Side-chain changes in a minibinder for a bacterial response regulator

An arginine, long and positively charged, stands out from a largely nonpolar helical patch on the target, a bacterial response regulator. A 90-residue minibinder is designed against this patch. All structures and binding effects here are model predictions, and experiments might show something different.

Target sequence: MLKQRKSEEGLAESGVFIIEDSEVMQRRYRYILEHNRIDICGLAGSGREAVLKFPLVRPEVLILDHELPDGTGLHIIAALKSYHPDVAIIVISGSITAGMAQQYLAHGVRRLISKPINESQLVVMVRDLMMAVRAQASVAG

Starting binder sequence: MDALKALYRFLFALAKEVPESSKLSNEKIGKALKKLGKAISSDSSDPFEDLSEVIKLLEKAEKEFEEKDPSVSWILAQFAAIFREFKEEN

Predicted starting complex, target first:
Amino acid sequence: MLKQRKSEEGLAESGVFIIEDSEVMQRRYRYILEHNRIDICGLAGSGREAVLKFPLVRPEVLILDHELPDGTGLHIIAALKSYHPDVAIIVISGSITAGMAQQYLAHGVRRLISKPINESQLVVMVRDLMMAVRAQASVAG
Amino acid sequence: MDALKALYRFLFALAKEVPESSKLSNEKIGKALKKLGKAISSDSSDPFEDLSEVIKLLEKAEKEFEEKDPSVSWILAQFAAIFREFKEEN
């Protein structure tokens, strides 16, 4: 099946996982990516929700908002990478400091972007990262 | 049940990344994994009690990591809260 059952909101089993507390922004990301034929495999509004949902799918790209209602992206990123080590991570933040950038780079983040998001840049960035992840997966199997 | 199996695998992956210097706290995570594995399997006579023990072990590990690794502590708190929600829904 190209899509998951209705009980899982019609999401794919792989593709982009989105961690963003704003429902408006979640719908915006979904709209942008789906109109560009990029599958969404997960949506989480908090770090706790991400812990619950992330291990159920095989994400290729993670869009991670730094500001979460129960913590920050830095609280969760190491755990997410421990479970899916090859996931390519894009961090999005309303404000980026040098210290924040250093910490995310130490965790292997592939892109760090400030809000507001340029939609076409996001699509290109996600496609580039998905191709890179898939190239690695084709060697491993 | 799929959610619990996925959470088991996630917690297992986390436990492998905990530094050796935190071995005592990792032993509680290991015990929690054994109890969670039992709760998932058909071998459990009381899955609610098994999950209660998982929660207790994770909360103890959470406290031990508070100063050593606040991110691990935070993650363990999320696992405990999720398992508590599973208990309350069932």

The binder presents its first and fourth helices to the site. Helix 1 lies across target V51, L52, P55, L56, A79, L80, S82 and Y83. Helix 4 runs from target D70, H75 and I76 past the arginine, R48, to L52. Each step alters the best design so far, initially the starting sequence, and is compared with it. Changed positions always belong to the binder.

The effect of the first step, Q to Y at position 78, is that predicted binding gets much weaker. The glutamine, on helix 4, lies against target R48 and hydrogen bonds to it, whereas the tyrosine variant cannot be placed reliably on the target. A rigid aromatic ring may be too bulky for a space that a slim, flexible amide fits. The change is dropped.

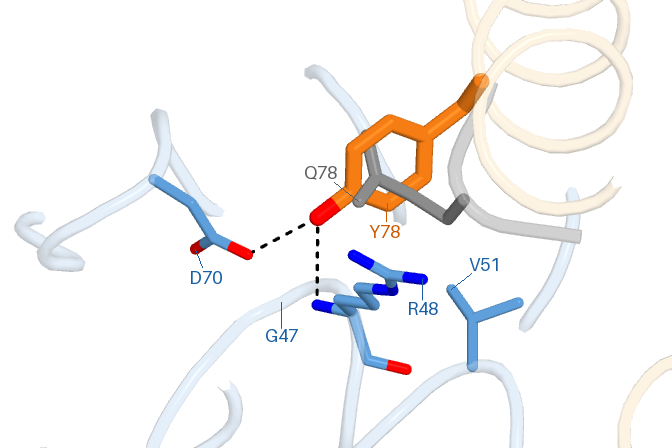
Q to Y at position 78 near target G47, R48, V51 and D70, with the old side chain in gray, the new one in orange and target residues in blue. Here and below, any dashes link polar atoms that lie close in one sampled model; some don't hold up in repeat predictions, and the text doesn't count them.

The second step pairs L to A at position 7 with F to P at position 10, and the computed verdict is strongly detrimental. On helix 1, L7 covers target V51 and L52, while F10 reaches V51, P55, A79, L80 and Y83. No dependable binding arrangement emerges for the variant. Both changes remove nonpolar surface, and proline can also disrupt the helix, so their shares of the loss cannot be separated. Neither is kept.

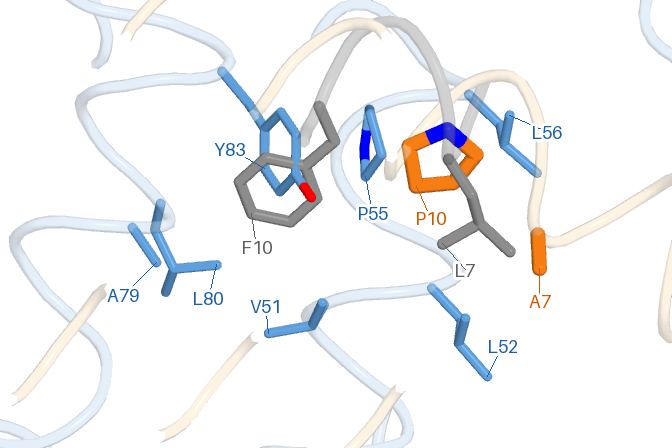
L to A at position 7 and F to P at position 10, with target V51, L52, P55, A79 and Y83.

With D to E at position 2, predicted affinity holds about level. Both acids, at the start of helix 1, only graze target L56. A slightly longer side chain of the same charge probably matters little at this margin, and the aspartate stays.

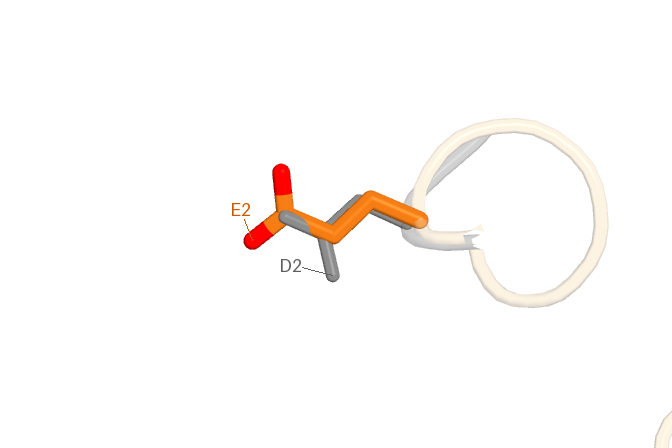
D to E at position 2, with no target residue near enough to be drawn.

Following A to E at position 13, modelled binding is greatly reduced. The alanine on helix 1 sits against target Y83, and the variant's position on the target is uncertain. Glutamate probably crowds a close approach and puts a charge where water has limited access. It is discarded.

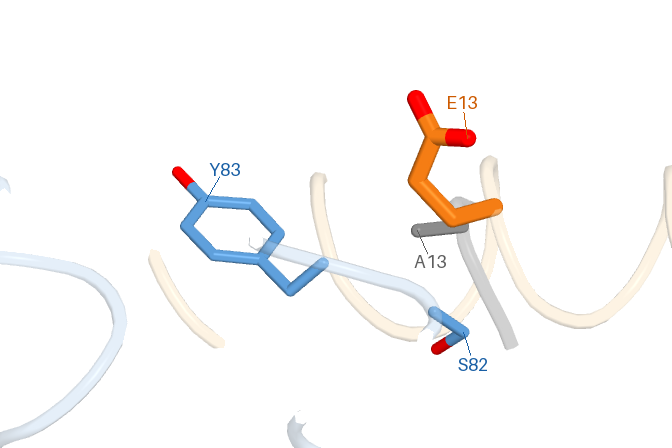
A to E at position 13, laid onto the earlier design's pose beside target S82 and Y83.

R to Y at position 9 reads as a loss for predicted binding. The arginine on helix 1 rests against target Y83, but the tyrosine only brushes it. A flexible arginine can lie along an aromatic ring, a fit that the stiffer replacement apparently fails to reproduce. The arginine remains.

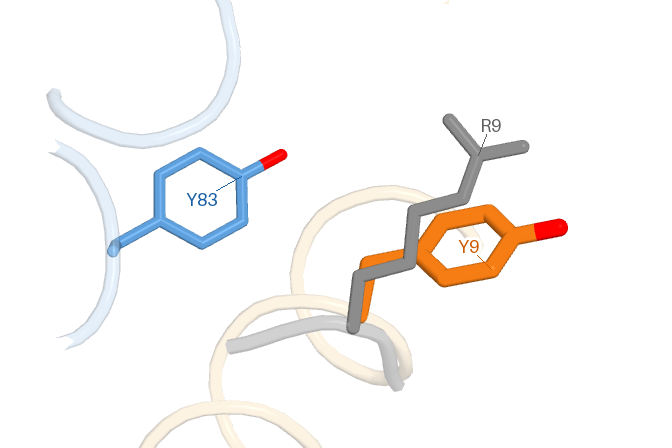
R to Y at position 9 next to target Y83.

The next step, W to N at position 74 with I to L at position 75, amounts to a large predicted setback. On helix 4, the tryptophan contacts target G47, D70, H75 and I76 and hydrogen bonds to the backbone of D70. The isoleucine meets target I76 and A79. The variant has no well-defined placement. Losing the broad indole ring is a plausible cause, although the reshaped neighbor could contribute. Both changes are set aside.

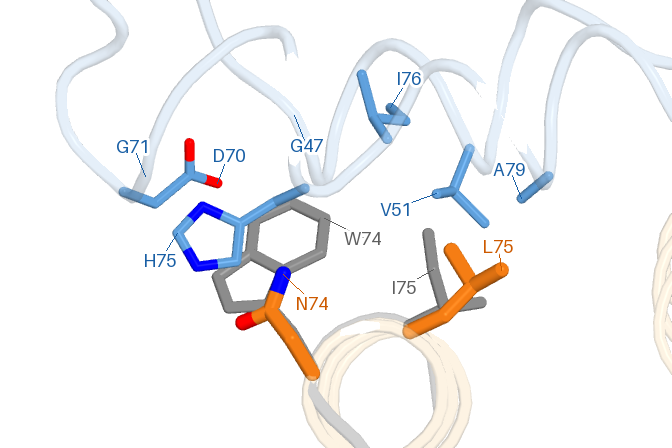
W to N at position 74 and I to L at position 75, overlaid on the earlier pose with target G47, D70, H75, I76 and A79.

A to E at position 81 together with I to L at position 82 is expected to make binding much weaker. Both original helix 4 residues touch target R48, and the isoleucine also meets V51 and L52. A glutamate near an arginine might seem favorable, but the variant yields no trustworthy complex. Crowding at position 81 or altered branching at position 82 could be responsible, and the pair is dropped.

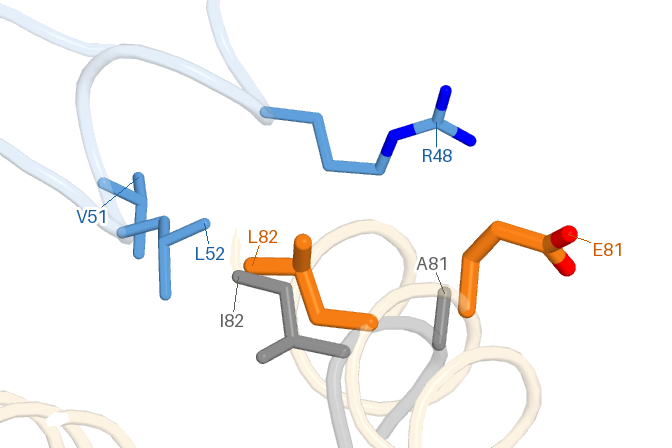
A to E at position 81 and I to L at position 82, facing target R48, V51 and L52.

For R to P at position 9, the modelled verdict is severely detrimental. The arginine's contact with target Y83 gives way to an unresolved binding arrangement. The loss exceeds that with tyrosine, perhaps because proline both removes the long side chain and breaks the backbone hydrogen bonding of helix 1. It is not retained.

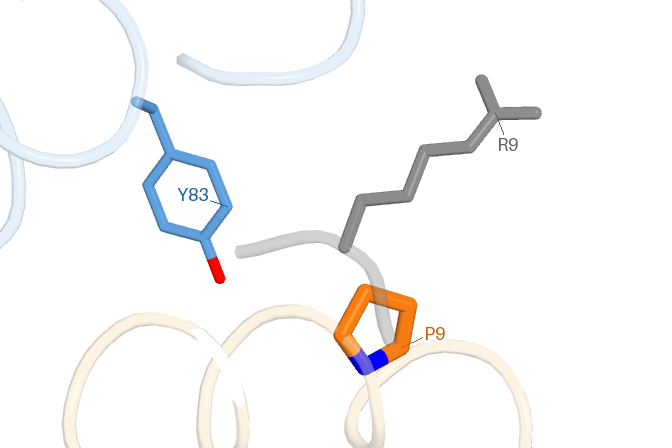
R to P at position 9 beside target Y83.

As a result of L to A at position 4 and I to L at position 82, computed affinity decreases sharply. L4, on helix 1, has no persistent target contact, whereas binder I82 lies against target R48, V51 and L52. The variant again lacks a reliable placement. Leucine at position 82 is common to two unfavorable pairs, which casts suspicion on it, but shortening L4 could instead weaken the binder's own fold. Neither change goes forward.

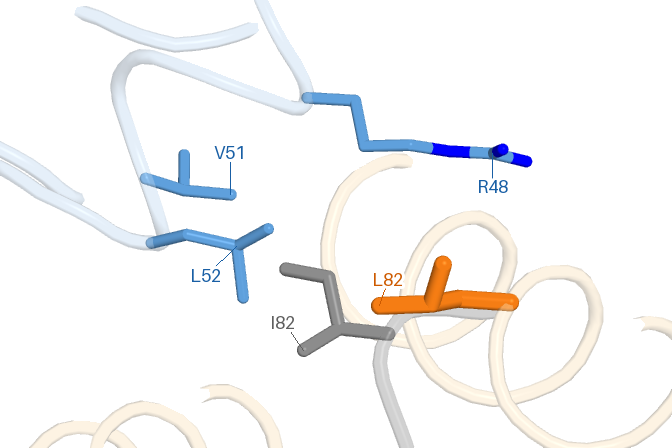
I to L at position 82 among target R48, V51 and L52.

After I to T at position 75, predicted binding is heavily reduced. The isoleucine contacts target I76 and A79, while the threonine variant cannot be positioned with confidence. Threonine keeps the branch near the backbone but is smaller and carries a hydroxyl, which probably suits these nonpolar partners poorly. The change is discarded.

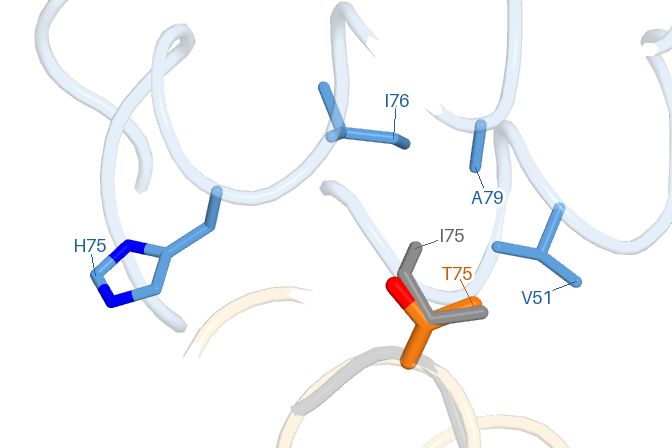
I to T at position 75, superimposed on the earlier pose near target V51, H75, I76 and A79.

Taken together, F to L at position 10 and A to L at position 81 appear to be a major loss for modelled binding. F10 spans the patch from target V51 to Y83, and A81 sits against target R48. The variant's contacts cannot be established. Leucine may underfill the first space, overfill the second, or both, and the original residues stay.

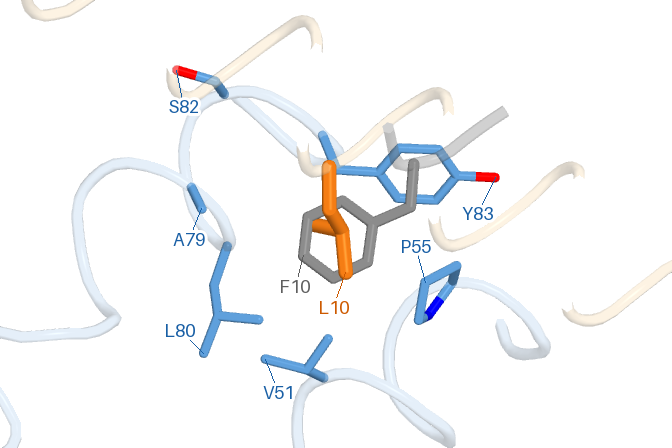
F to L at position 10 with target V51, P55, A79, L80 and Y83.

In summary, I to E at position 82 is a severe computed setback. The isoleucine covers target V51 and L52 alongside R48, and no credible complex is found with glutamate. Because this change comes alone, it shows that the position itself matters to the prediction. Any attraction to R48 is probably outweighed by placing a charge against nonpolar side chains. It is dropped.

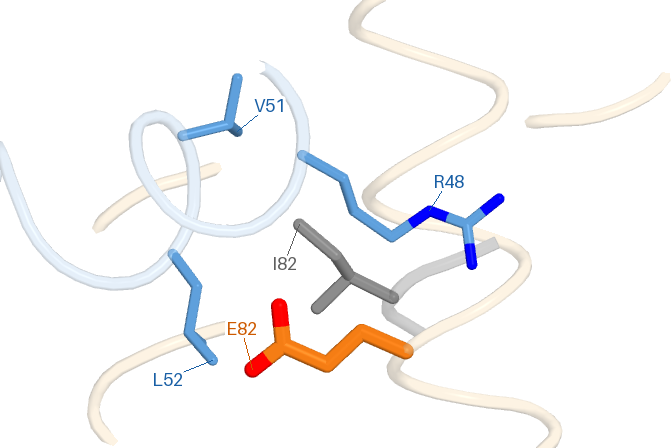
I to E at position 82, laid onto the earlier pose with target R48, V51 and L52.

The likely effect of L to T at position 14 is that computed binding gets far weaker. The leucine on helix 1 touches target A79, and the variant's placement is uncertain. Threonine is shorter, more polar and less suited to helices, so it may leave this nonpolar spot poorly covered. It is not adopted.

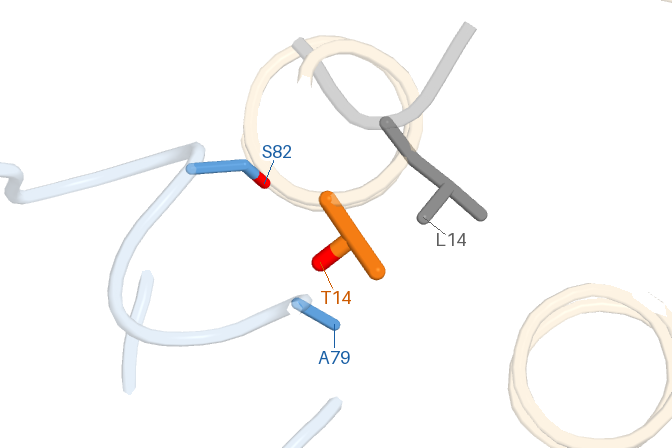
L to T at position 14, overlaid on the earlier pose near target A79 and S82.

F to I at position 10, combined with I to H at position 82, is judged strongly detrimental in the prediction. The original residues approach target V51 from different helices, and the variant has no dependable binding arrangement. One change removes a broad ring and the other brings polarity toward target V51 and L52, so either could explain the result. Both are discarded.

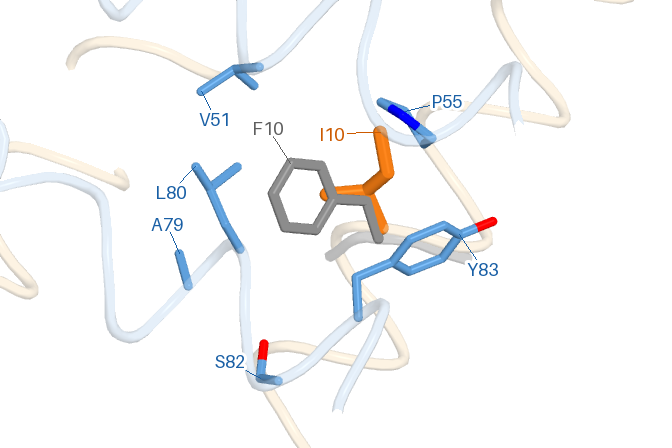
F to I at position 10, superimposed on the earlier pose with target V51, P55, A79, L80 and Y83.

With L to F at position 14, predicted affinity increases. Phenylalanine contacts target A79, just as leucine does, so the contact partner alone does not explain the gain. The larger ring may cover the small alanine more fully, which also fits the loss with threonine. This variant becomes the best design so far.

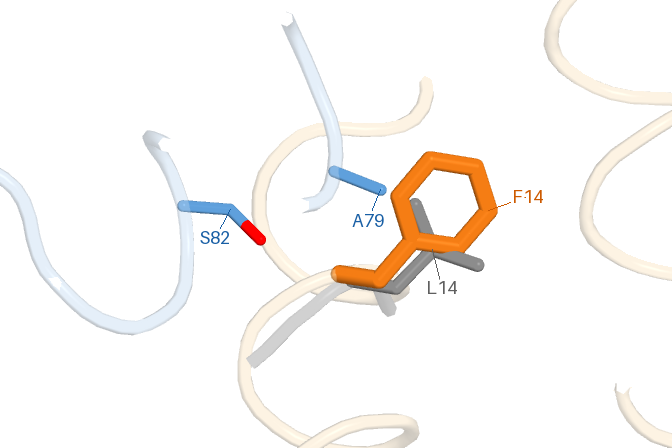
L to F at position 14 beside target A79 and S82.

Following P to E at position 70 and I to V at position 75, modelled binding is enhanced. The proline on helix 4 only skims target H75, whereas glutamate lies against the histidine and hydrogen bonds to it. Valine keeps the contact with target A79 but loses I76. Elsewhere, binder A13 gains contact with target S82, binder Q78 reaches target V51, and binder S71 hydrogen bonds to the backbone of target L74.

The new glutamate bond and a slightly closer seating may both help, but neither change is tested alone. Valine resembles threonine in size, which suggests that the earlier loss at position 75 owes more to polarity, although the glutamate could be compensating here. Both changes join F14 in the best design so far.

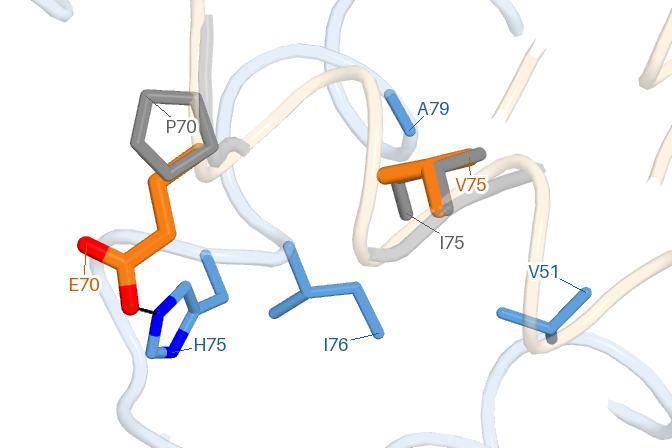
P to E at position 70 and I to V at position 75, with target V51, H75, I76 and A79.

A to E at position 3 with E to L at position 17 looks essentially neutral for predicted binding. On helix 1, A3 and E17 make only glancing contact with target L56 and S82, respectively. The new E3 meets target R5 and L56 and hydrogen bonds to the R5 backbone, while L17 rests against target A78 and S82. The added contacts do not explain the flat result, though gains at the rim may be offset by the cost of displacing water. The pair is not kept.

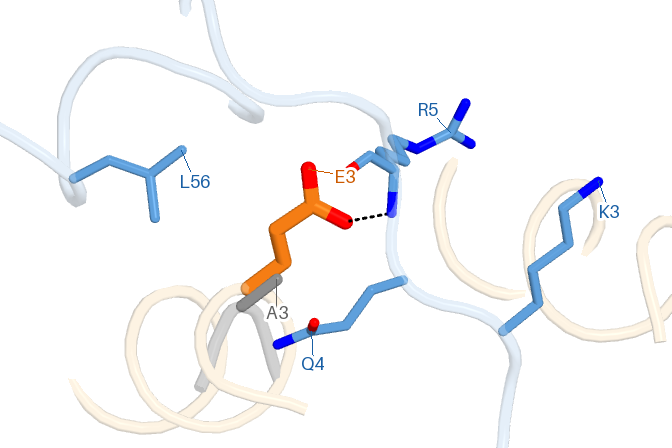
A to E at position 3 near target K3, Q4, R5 and L56.

The best design overall carries L to F at position 14, P to E at position 70 and I to V at position 75. It is predicted to bind far better than the start, with a confidently modelled interface.

Final binder sequence: MDALKALYRFLFAFAKEVPESSKLSNEKIGKALKKLGKAISSDSSDPFEDLSEVIKLLEKAEKEFEEKDESVSWVLAQFAAIFREFKEEN

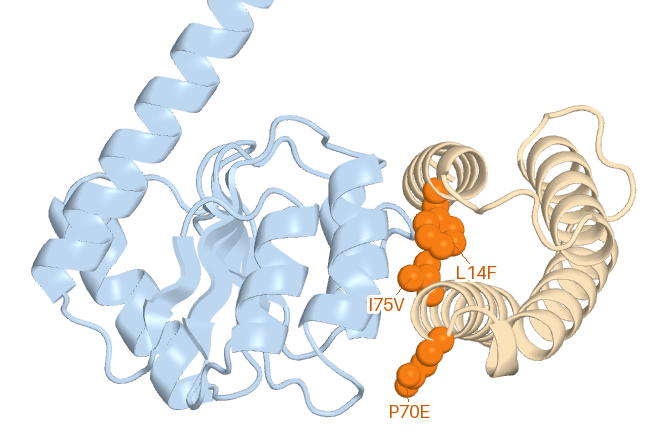
The whole final complex, with the target in pale blue, the binder in pale orange and the side chains that differ from the start as orange spheres.

For this target, the predictions favor nonpolar coverage of V51, L52, P55, I76, A79 and Y83. On binder helix 1, that means an aromatic ring at position 14, a small alanine at 13 and a flexible arginine at 9. L7 and F10 appear to carry much of the central contact, although they are only changed in pairs.

On binder helix 4, the predictions favor isoleucine at position 82 and a branched nonpolar residue at 75, with valine accompanied by glutamate at 70 to meet target H75. W74 supplies broad contact and a bond to the target backbone, though its contribution is not isolated. Target R48 is met by binder Q78, A81 and a salt bridge from E85. The models disfavor glutamate at binder positions 13 and 82, threonine at 14 and 75, tyrosine at 9 and 78, and proline within helix 1, while the changes tried at rim positions 2, 3 and 17 offer no clear predicted gain.